The target was an actinomycete protein containing an Activator of Hsp90 ATPase homologue 1/2-like C-terminal domain: MDPRTFRTRATLGTADGGTPALRFEHDYGHAPERVWRAVTDGERHSEWFGFPVVIEPVKDGRFSVTFSPDMVEEGRVLEVDEPHRFAYTGRGDVYRWTITPDGDGSRVVLENEMGDPDHMPYSAAGFHLALDKMEDLLDREAGRPASGSADDGPSFDDLVGYYTDLRDKSA

The starting design was a 67-residue minibinder: SEEERELLNKIKDKALNFAVELHWSIKYFVEENKASKEIEDKLFEEYEKIVKLLVKIIKELEKIVDQ

In silico complex, binder last:
Amino acid sequence: MDPRTFRTRATLGTADGGTPALRFEHDYGHAPERVWRAVTDGERHSEWFGFPVVIEPVKDGRFSVTFSPDMVEEGRVLEVDEPHRFAYTGRGDVYRWTITPDGDGSRVVLENEMGDPDHMPYSAAGFHLALDKMEDLLDREAGRPASGSADDGPSFDDLVGYYTDLRDKSA
Amino acid sequence: SEEERELLNKIKDKALNFAVELHWSIKYFVEENKASKEIEDKLFEEYEKIVKLLVKIIKELEKIVDQ
Repeated sequence: MDPRTFRTRATLGTADGGTPALRFEHDYGHAPERVWRAVTDGERHSEWFGFPVVIEPVKDGRFSVTFSPDMVEEGRVLEVDEPHRFAYTGRGDVYRWTITPDGDGSRVVLENEMGDPDHMPYSAAGFHLALDKMEDLLDREAGRPASGSADDGPSFDDLVGYYTDLRDKSA
Repeated sequence: SEEERELLNKIKDKALNFAVELHWSIKYFVEENKASKEIEDKLFEEYEKIVKLLVKIIKELEKIVDQ
């Protein structure tokens, strides 16, 4: 599948300290307040992300992800500026959401500052598909037909290959 | 020692990353291939056994470091 047609777009760069940073962009046909709720409400986040997520959306609040009953990752909320900015830690990474109005919809940026880039291709593929699935959740809550963006887009294996190439070219 | 504790923390991080990577790989394989509920349940049963073994390894390493 031609990456130029992806609804979720990504670039790999570095943060100020030289930390690898992966930047996702996705334009949603939904107001910032709806996107904000999908990102910061634990039940909604769990649905599109595909793992149980608990969020206390206040500075220093809890952000936890359950990957297995025996393996729960605990993070912390770093920034809350509703409905525009939300940031938290997880697995030694920092995740920063920026949501800005774009007509009747939103331009969304998710930046992942990576503490250990060795596993980046799999996590990037997962986030890529999750951002496409969030569009379907937003459509459903708005009473729209599902766009099918997660079903019509690239496969997980295709994306792992894509992000592996992206990592290796910037090494 | 401090060196032993640092190595243990690195091993813990690698174990978590492996478990997450494996979980996503299984999850999307099941979804993209429309696997039956029976197959899905079996795959995640085996996944959970792997995670328990990783946790056991970490616990044994903690005993060594904590001596």

The site combined a nonpolar patch, including target Phe49, Phe51, Phe67, Met71 and Phe156, with charged residues such as Asp70, Arg91 and Lys133. The binder's first helix lay across the patch, and its second met the target around Ser68 and Asp70. All structures and changes in binding were computed, not measured.

## Trial 1: W24F

Predicted binding by the W24F variant resembled that of the starting design, which remained the incumbent. On the first helix, the smaller ring lost target Tyr122 and Phe127 but kept Phe49, Phe51, Ser123, Gly126 and Phe156, which apparently sufficed.

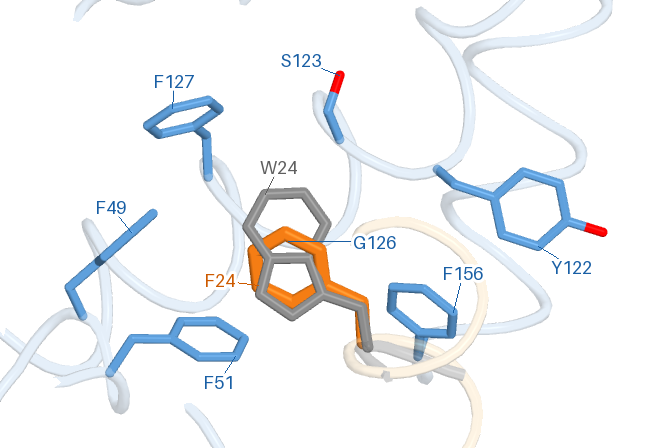
W24F, with the old side chain gray, the new one orange, and target residues including Phe49, Phe51 and Phe156 blue. These views use one predicted model apiece and draw its polar contacts as dashes; the text follows the consensus of the predictions, so the two can differ.

## Trial 2: N17F+V51I

Given N17F+V51I, binding was expected to be essentially unaltered. Binder Phe17 still met target His119, and Ile51, on the second helix, still met Ser68 and Met71. The added bulk found no new partners, and binder Glu48 lost its hydrogen bond to target Ser68.

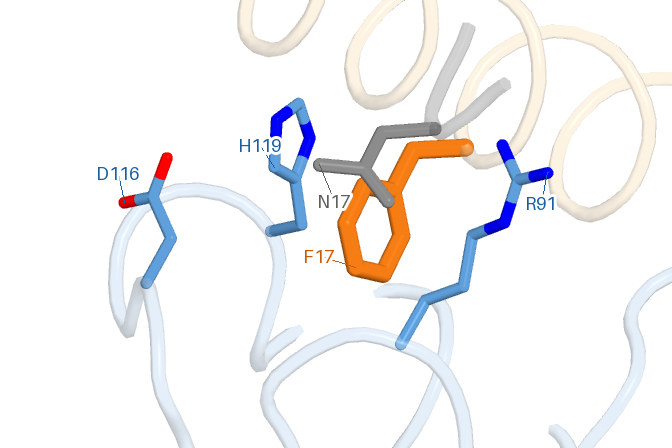
N17F beside target Arg91, Asp116 and His119.

## Trial 3: E48D

The E48D variant showed improved predicted binding and became the incumbent. Glu48, on the second helix, had hydrogen-bonded to target Ser68 but lay near the negative Asp70. The shorter aspartate only grazed Ser68 and Pro69, so relief of charge repulsion probably outweighed the lost bond.

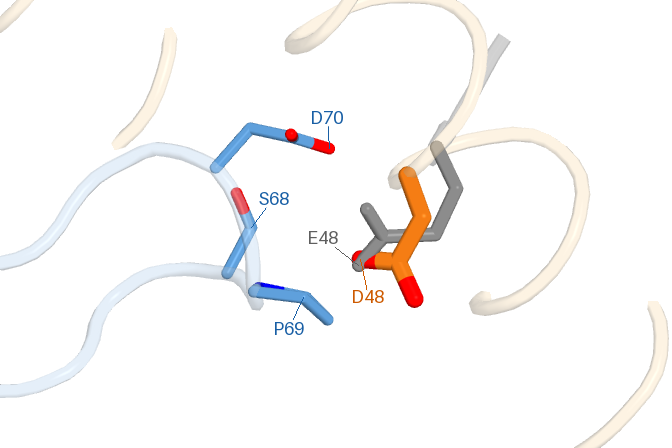
E48D beside target Ser68, Pro69 and Asp70.

## Trial 4: K27N

With K27N, modelled binding came out about equal to the incumbent's. Lys27, on the first helix, had only brushed target Gly50, and asparagine made no lasting contact, so there seemed little to lose.

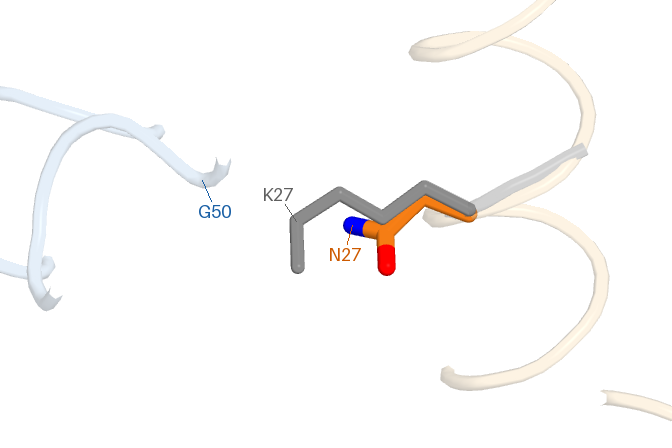
K27N near target Gly50.

## Trial 5: E21D+E31R

E21D+E31R was predicted to be a neutral change. Binder Asp21 kept the contacts with target His119 and Tyr122. Further along the first helix, the charge reversal at 31 traded a salt bridge with target Lys133 for one with Asp151, plus a backbone hydrogen bond to Ala150, perhaps an even exchange.

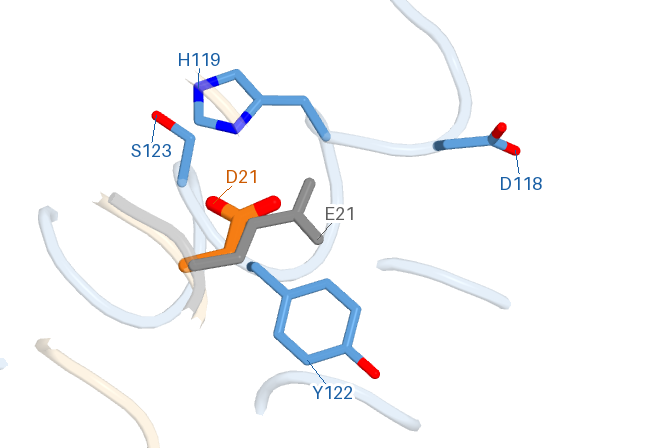
E21D beside target His119 and Tyr122.

## Trial 6: H23F

Computed binding by the H23F variant was similar to the incumbent's. Either ring at this first-helix position rested against target Phe51, suggesting that histidine's polarity was dispensable here.

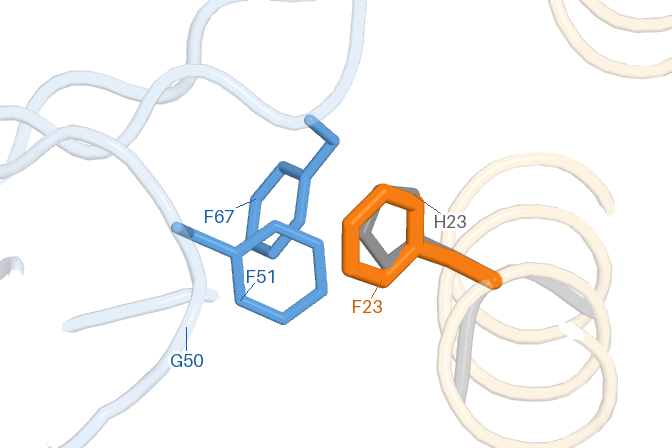
H23F beside target Gly50, Phe51 and Phe67.

## Trial 7: N17S+Y28E

Given N17S+Y28E, little change in binding was expected. Binder Ser17 scarcely reached target His119. Glu28, also on the first helix, gave up tyrosine's packing against target Leu129 and Phe156 but hydrogen-bonded to the Phe156 backbone in place of binder Glu32. The contacts did not explain why these losses were tolerated.

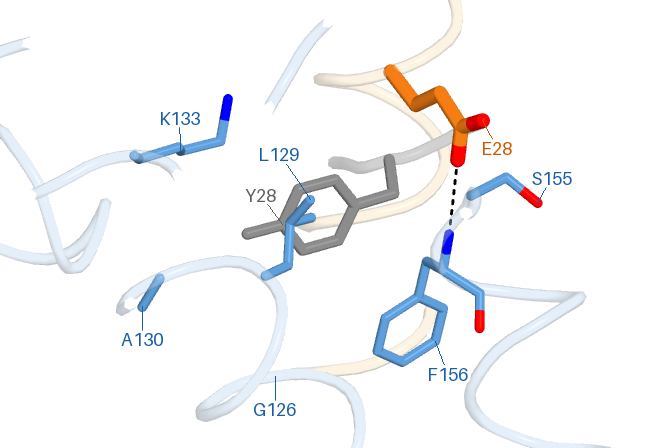
Y28E near target Leu129, Ser155 and Phe156.

## Trial 8: W24F

The W24F variant, now carrying E48D, again showed about unchanged predicted binding. Both rings lay against target Phe49, Phe51, Gly126 and Phe156, consistent with nonpolar packing being this position's main job at that stage.

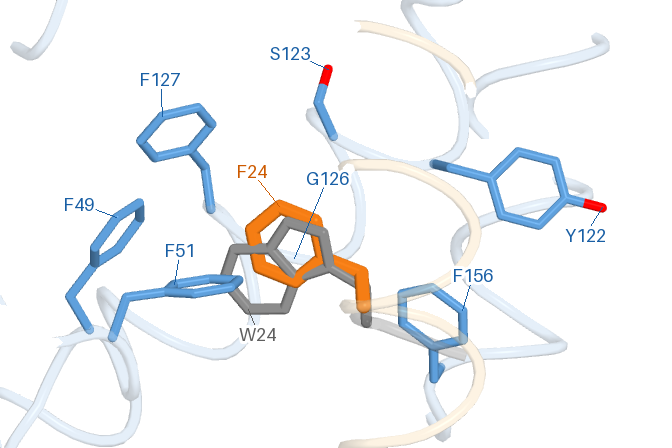
W24F among target Phe49, Phe51, Gly126 and Phe156.

## Trial 9: L16H+E32T

With L16H+E32T, both on the first helix, computed binding came out roughly level with the incumbent's. Binder His16 lost leucine's contact with target Met71 but hydrogen-bonded to Glu73 and Arg91, while binder Thr32 let go of target Ser155 and Phe156. Gains and losses may have cancelled.

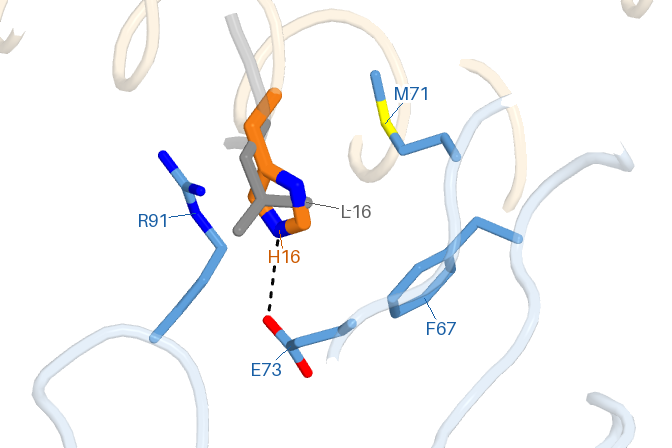
L16H among target Phe67, Met71, Glu73 and Arg91.

## Trial 10: E21R+Y28L

E21R+Y28L was a predicted setback. Binder position 21 switched its hydrogen bond from target His119 to Tyr122, and Leu28 kept target Phe156 but lost Leu129. Binder Trp24 also lost target Phe49, and Glu32 lost its hold on the target. Looser packing may have been responsible, though neither replacement was tested alone.

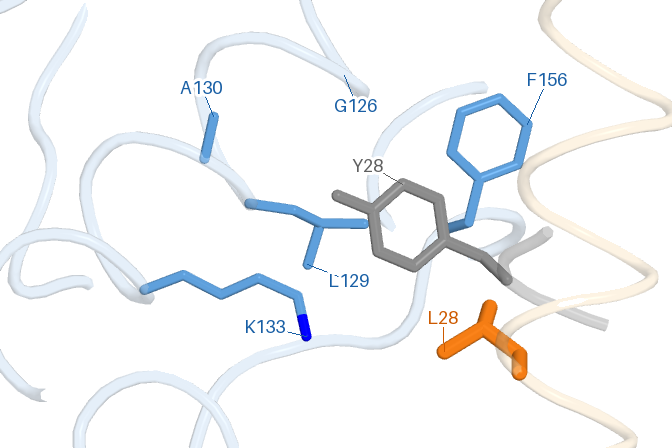
Y28L near target Leu129 and Phe156.

## Trial 11: H23W+W24R

Predicted binding by the H23W+W24R variant trailed the incumbent's by a wide margin. The binder could not be placed reliably, leaving no new contacts to interpret. Putting a charge among the target phenylalanines was a plausible cause, but the bulkier ring at binder position 23 could have contributed.

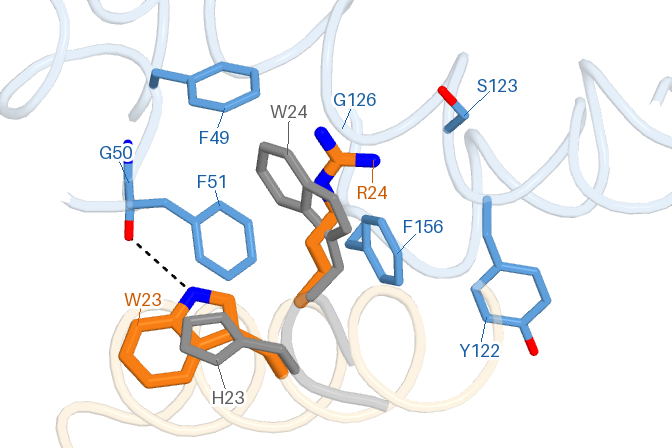
H23W and W24R with target Phe49, Phe51 and Phe156.

## Trial 12: V20I+K27L

Given V20I+K27L, binding was expected to be greatly improved, and this became the incumbent. On the first helix, Val20 had touched target Phe67, whereas Ile20 also reached Phe51 and Arg91. Binder Leu27 only skimmed target Gly50 and Lys133. Binder Trp24 and Tyr28 gained hydrogen bonds to the backbones of target Phe49 and Gly126, respectively. Fuller packing and removal of a positive charge near Lys133 may have seated the helix better, but the credit belonged to the pair.

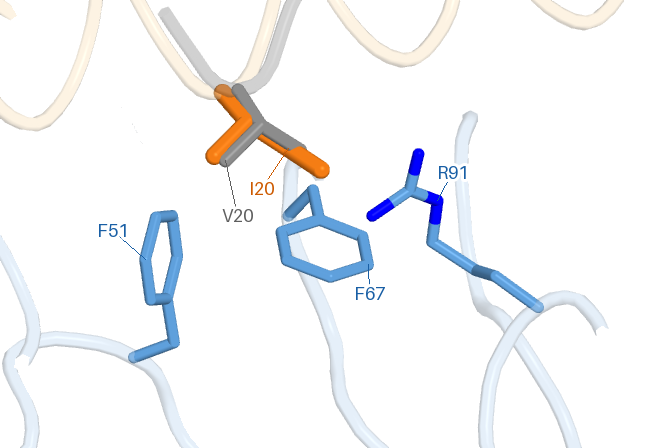
V20I beside target Phe51, Phe67 and Arg91.

## Trial 13: W24Y

The W24Y variant showed reduced predicted binding. Tyrosine lost the indole's hydrogen bond to target Phe49 and its packing with Phe49 and Phe127, while binder Tyr28 and Tyr47 lost their bonds to the target backbone. Phenylalanine had been tolerated before the indole bond appeared, so either that bond now mattered or the hydroxyl suited the pocket poorly.

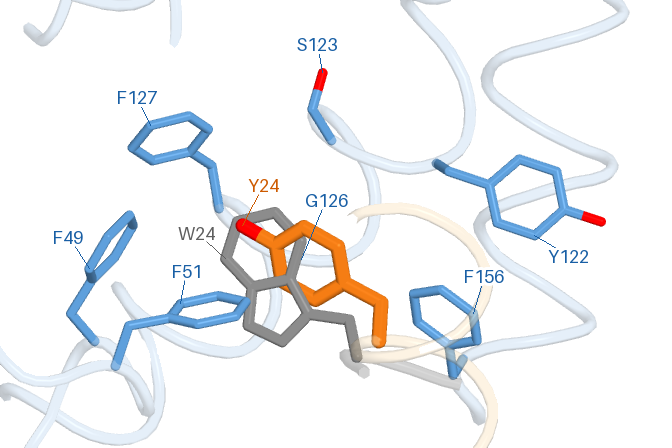
W24Y among target Phe49, Phe51 and Phe127.

## Trial 14: L16M+E21M

With L16M+E21M, modelled binding came out stronger than the incumbent's, and both replacements were carried forward. Binder Met16 kept target Phe67, Met71, Glu73 and Arg91, and Met21 kept target Tyr122. Binder Lys14 gained salt bridges to target Asp116 and Asp118, although the bond from binder Asn17 to target His119 disappeared. The bridges, or a closer fit by the flexible methionines, may have explained the gain.

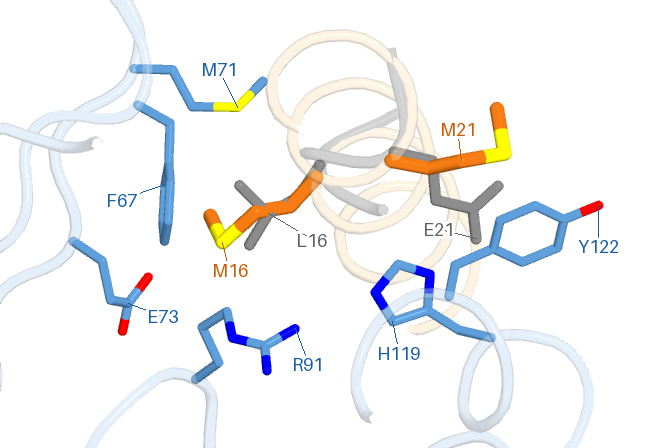
L16M and E21M with target Phe67, Met71, Arg91 and Tyr122.

## Trial 15: Y28M+K52N

Y28M+K52N was a large predicted setback. Binder Met28 still touched target Leu129 and Phe156, but lost tyrosine's hydrogen bonds to the Gly126 and Ala130 backbones. On the second helix, Asn52 made a hydrogen bond to target Asp70 where lysine had made a salt bridge. Binder Trp24 also lost its bond to target Phe49. Any of these losses could have mattered.

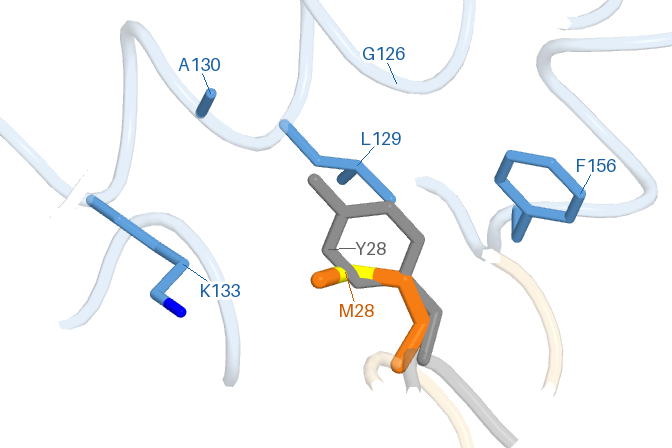
Y28M near target Gly126, Leu129, Ala130 and Phe156.

## Trial 16: M21W+Y28F

Computed binding by the M21W+Y28F variant fell far behind the incumbent's. The binder sat differently: position 21 moved from target Tyr122 to Phe51, Phe67 and Met71, and position 28 moved to target Met71 and Glu73. Added bulk at 21, the missing hydroxyl at 28, or both may have disfavored the earlier arrangement.

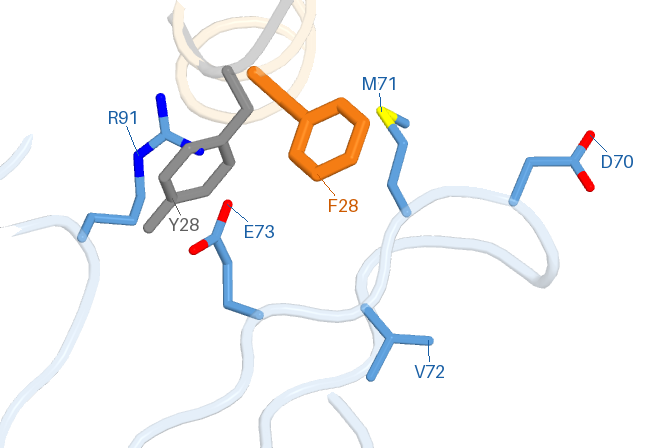
Y28F near target Met71 and Glu73, with the old binder laid onto the new pose.

## Trial 17: K14R+Y47F

Given K14R+Y47F, binding was expected to be sharply diminished. Binder Arg14 lost the salt bridges to target Asp116 and Asp118 and found no stable partner. On the second helix, Phe47 lost tyrosine's bond to the target Phe67 backbone and met Tyr122 instead. Two conservative replacements had apparently removed polar contacts that oriented the binder.

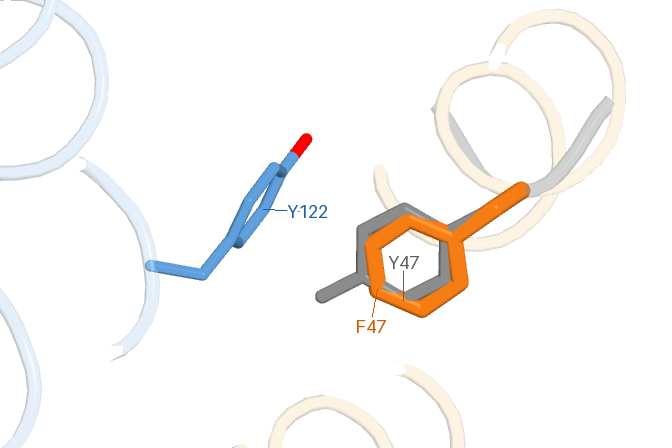
Y47F near target Tyr122, with the old binder laid onto the new pose.

## The resulting design

The best design carried L16M+V20I+E21M+K27L+E48D and was predicted to bind far better than the start, with a confidently modelled interface.

Its sequence was: SEEERELLNKIKDKAMNFAIMLHWSILYFVEENKASKEIEDKLFEEYDKIVKLLVKIIKELEKIVDQ

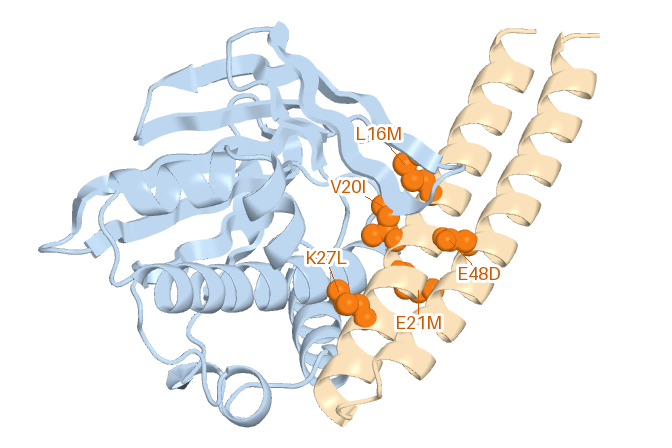
The final complex, with the target pale blue, the binder pale orange and the changed side chains as orange spheres.

## What the target wanted

The predictions favored a nonpolar face on the first helix: Trp24 among the target phenylalanines, Ile20 against target Phe51 and Phe67 together with Leu27, and the methionine pair at 16 and 21. Around it, they favored tyrosines at binder positions 28 and 47 for hydrogen bonds to the target backbone, and lysines at 14 and 52 facing target aspartates. Support for these four came only from paired replacements, and an earlier design had tolerated Glu28. At binder position 48, near target Asp70, aspartate was preferred to glutamate.

The predictions argued against tyrosine at binder position 24, Arg24 combined with Trp23, and Arg21 combined with Leu28. Once the flanking hydrogen bonds and salt bridges had formed, they also disfavored paired replacements that removed either tyrosine hydroxyl, however conservative those looked.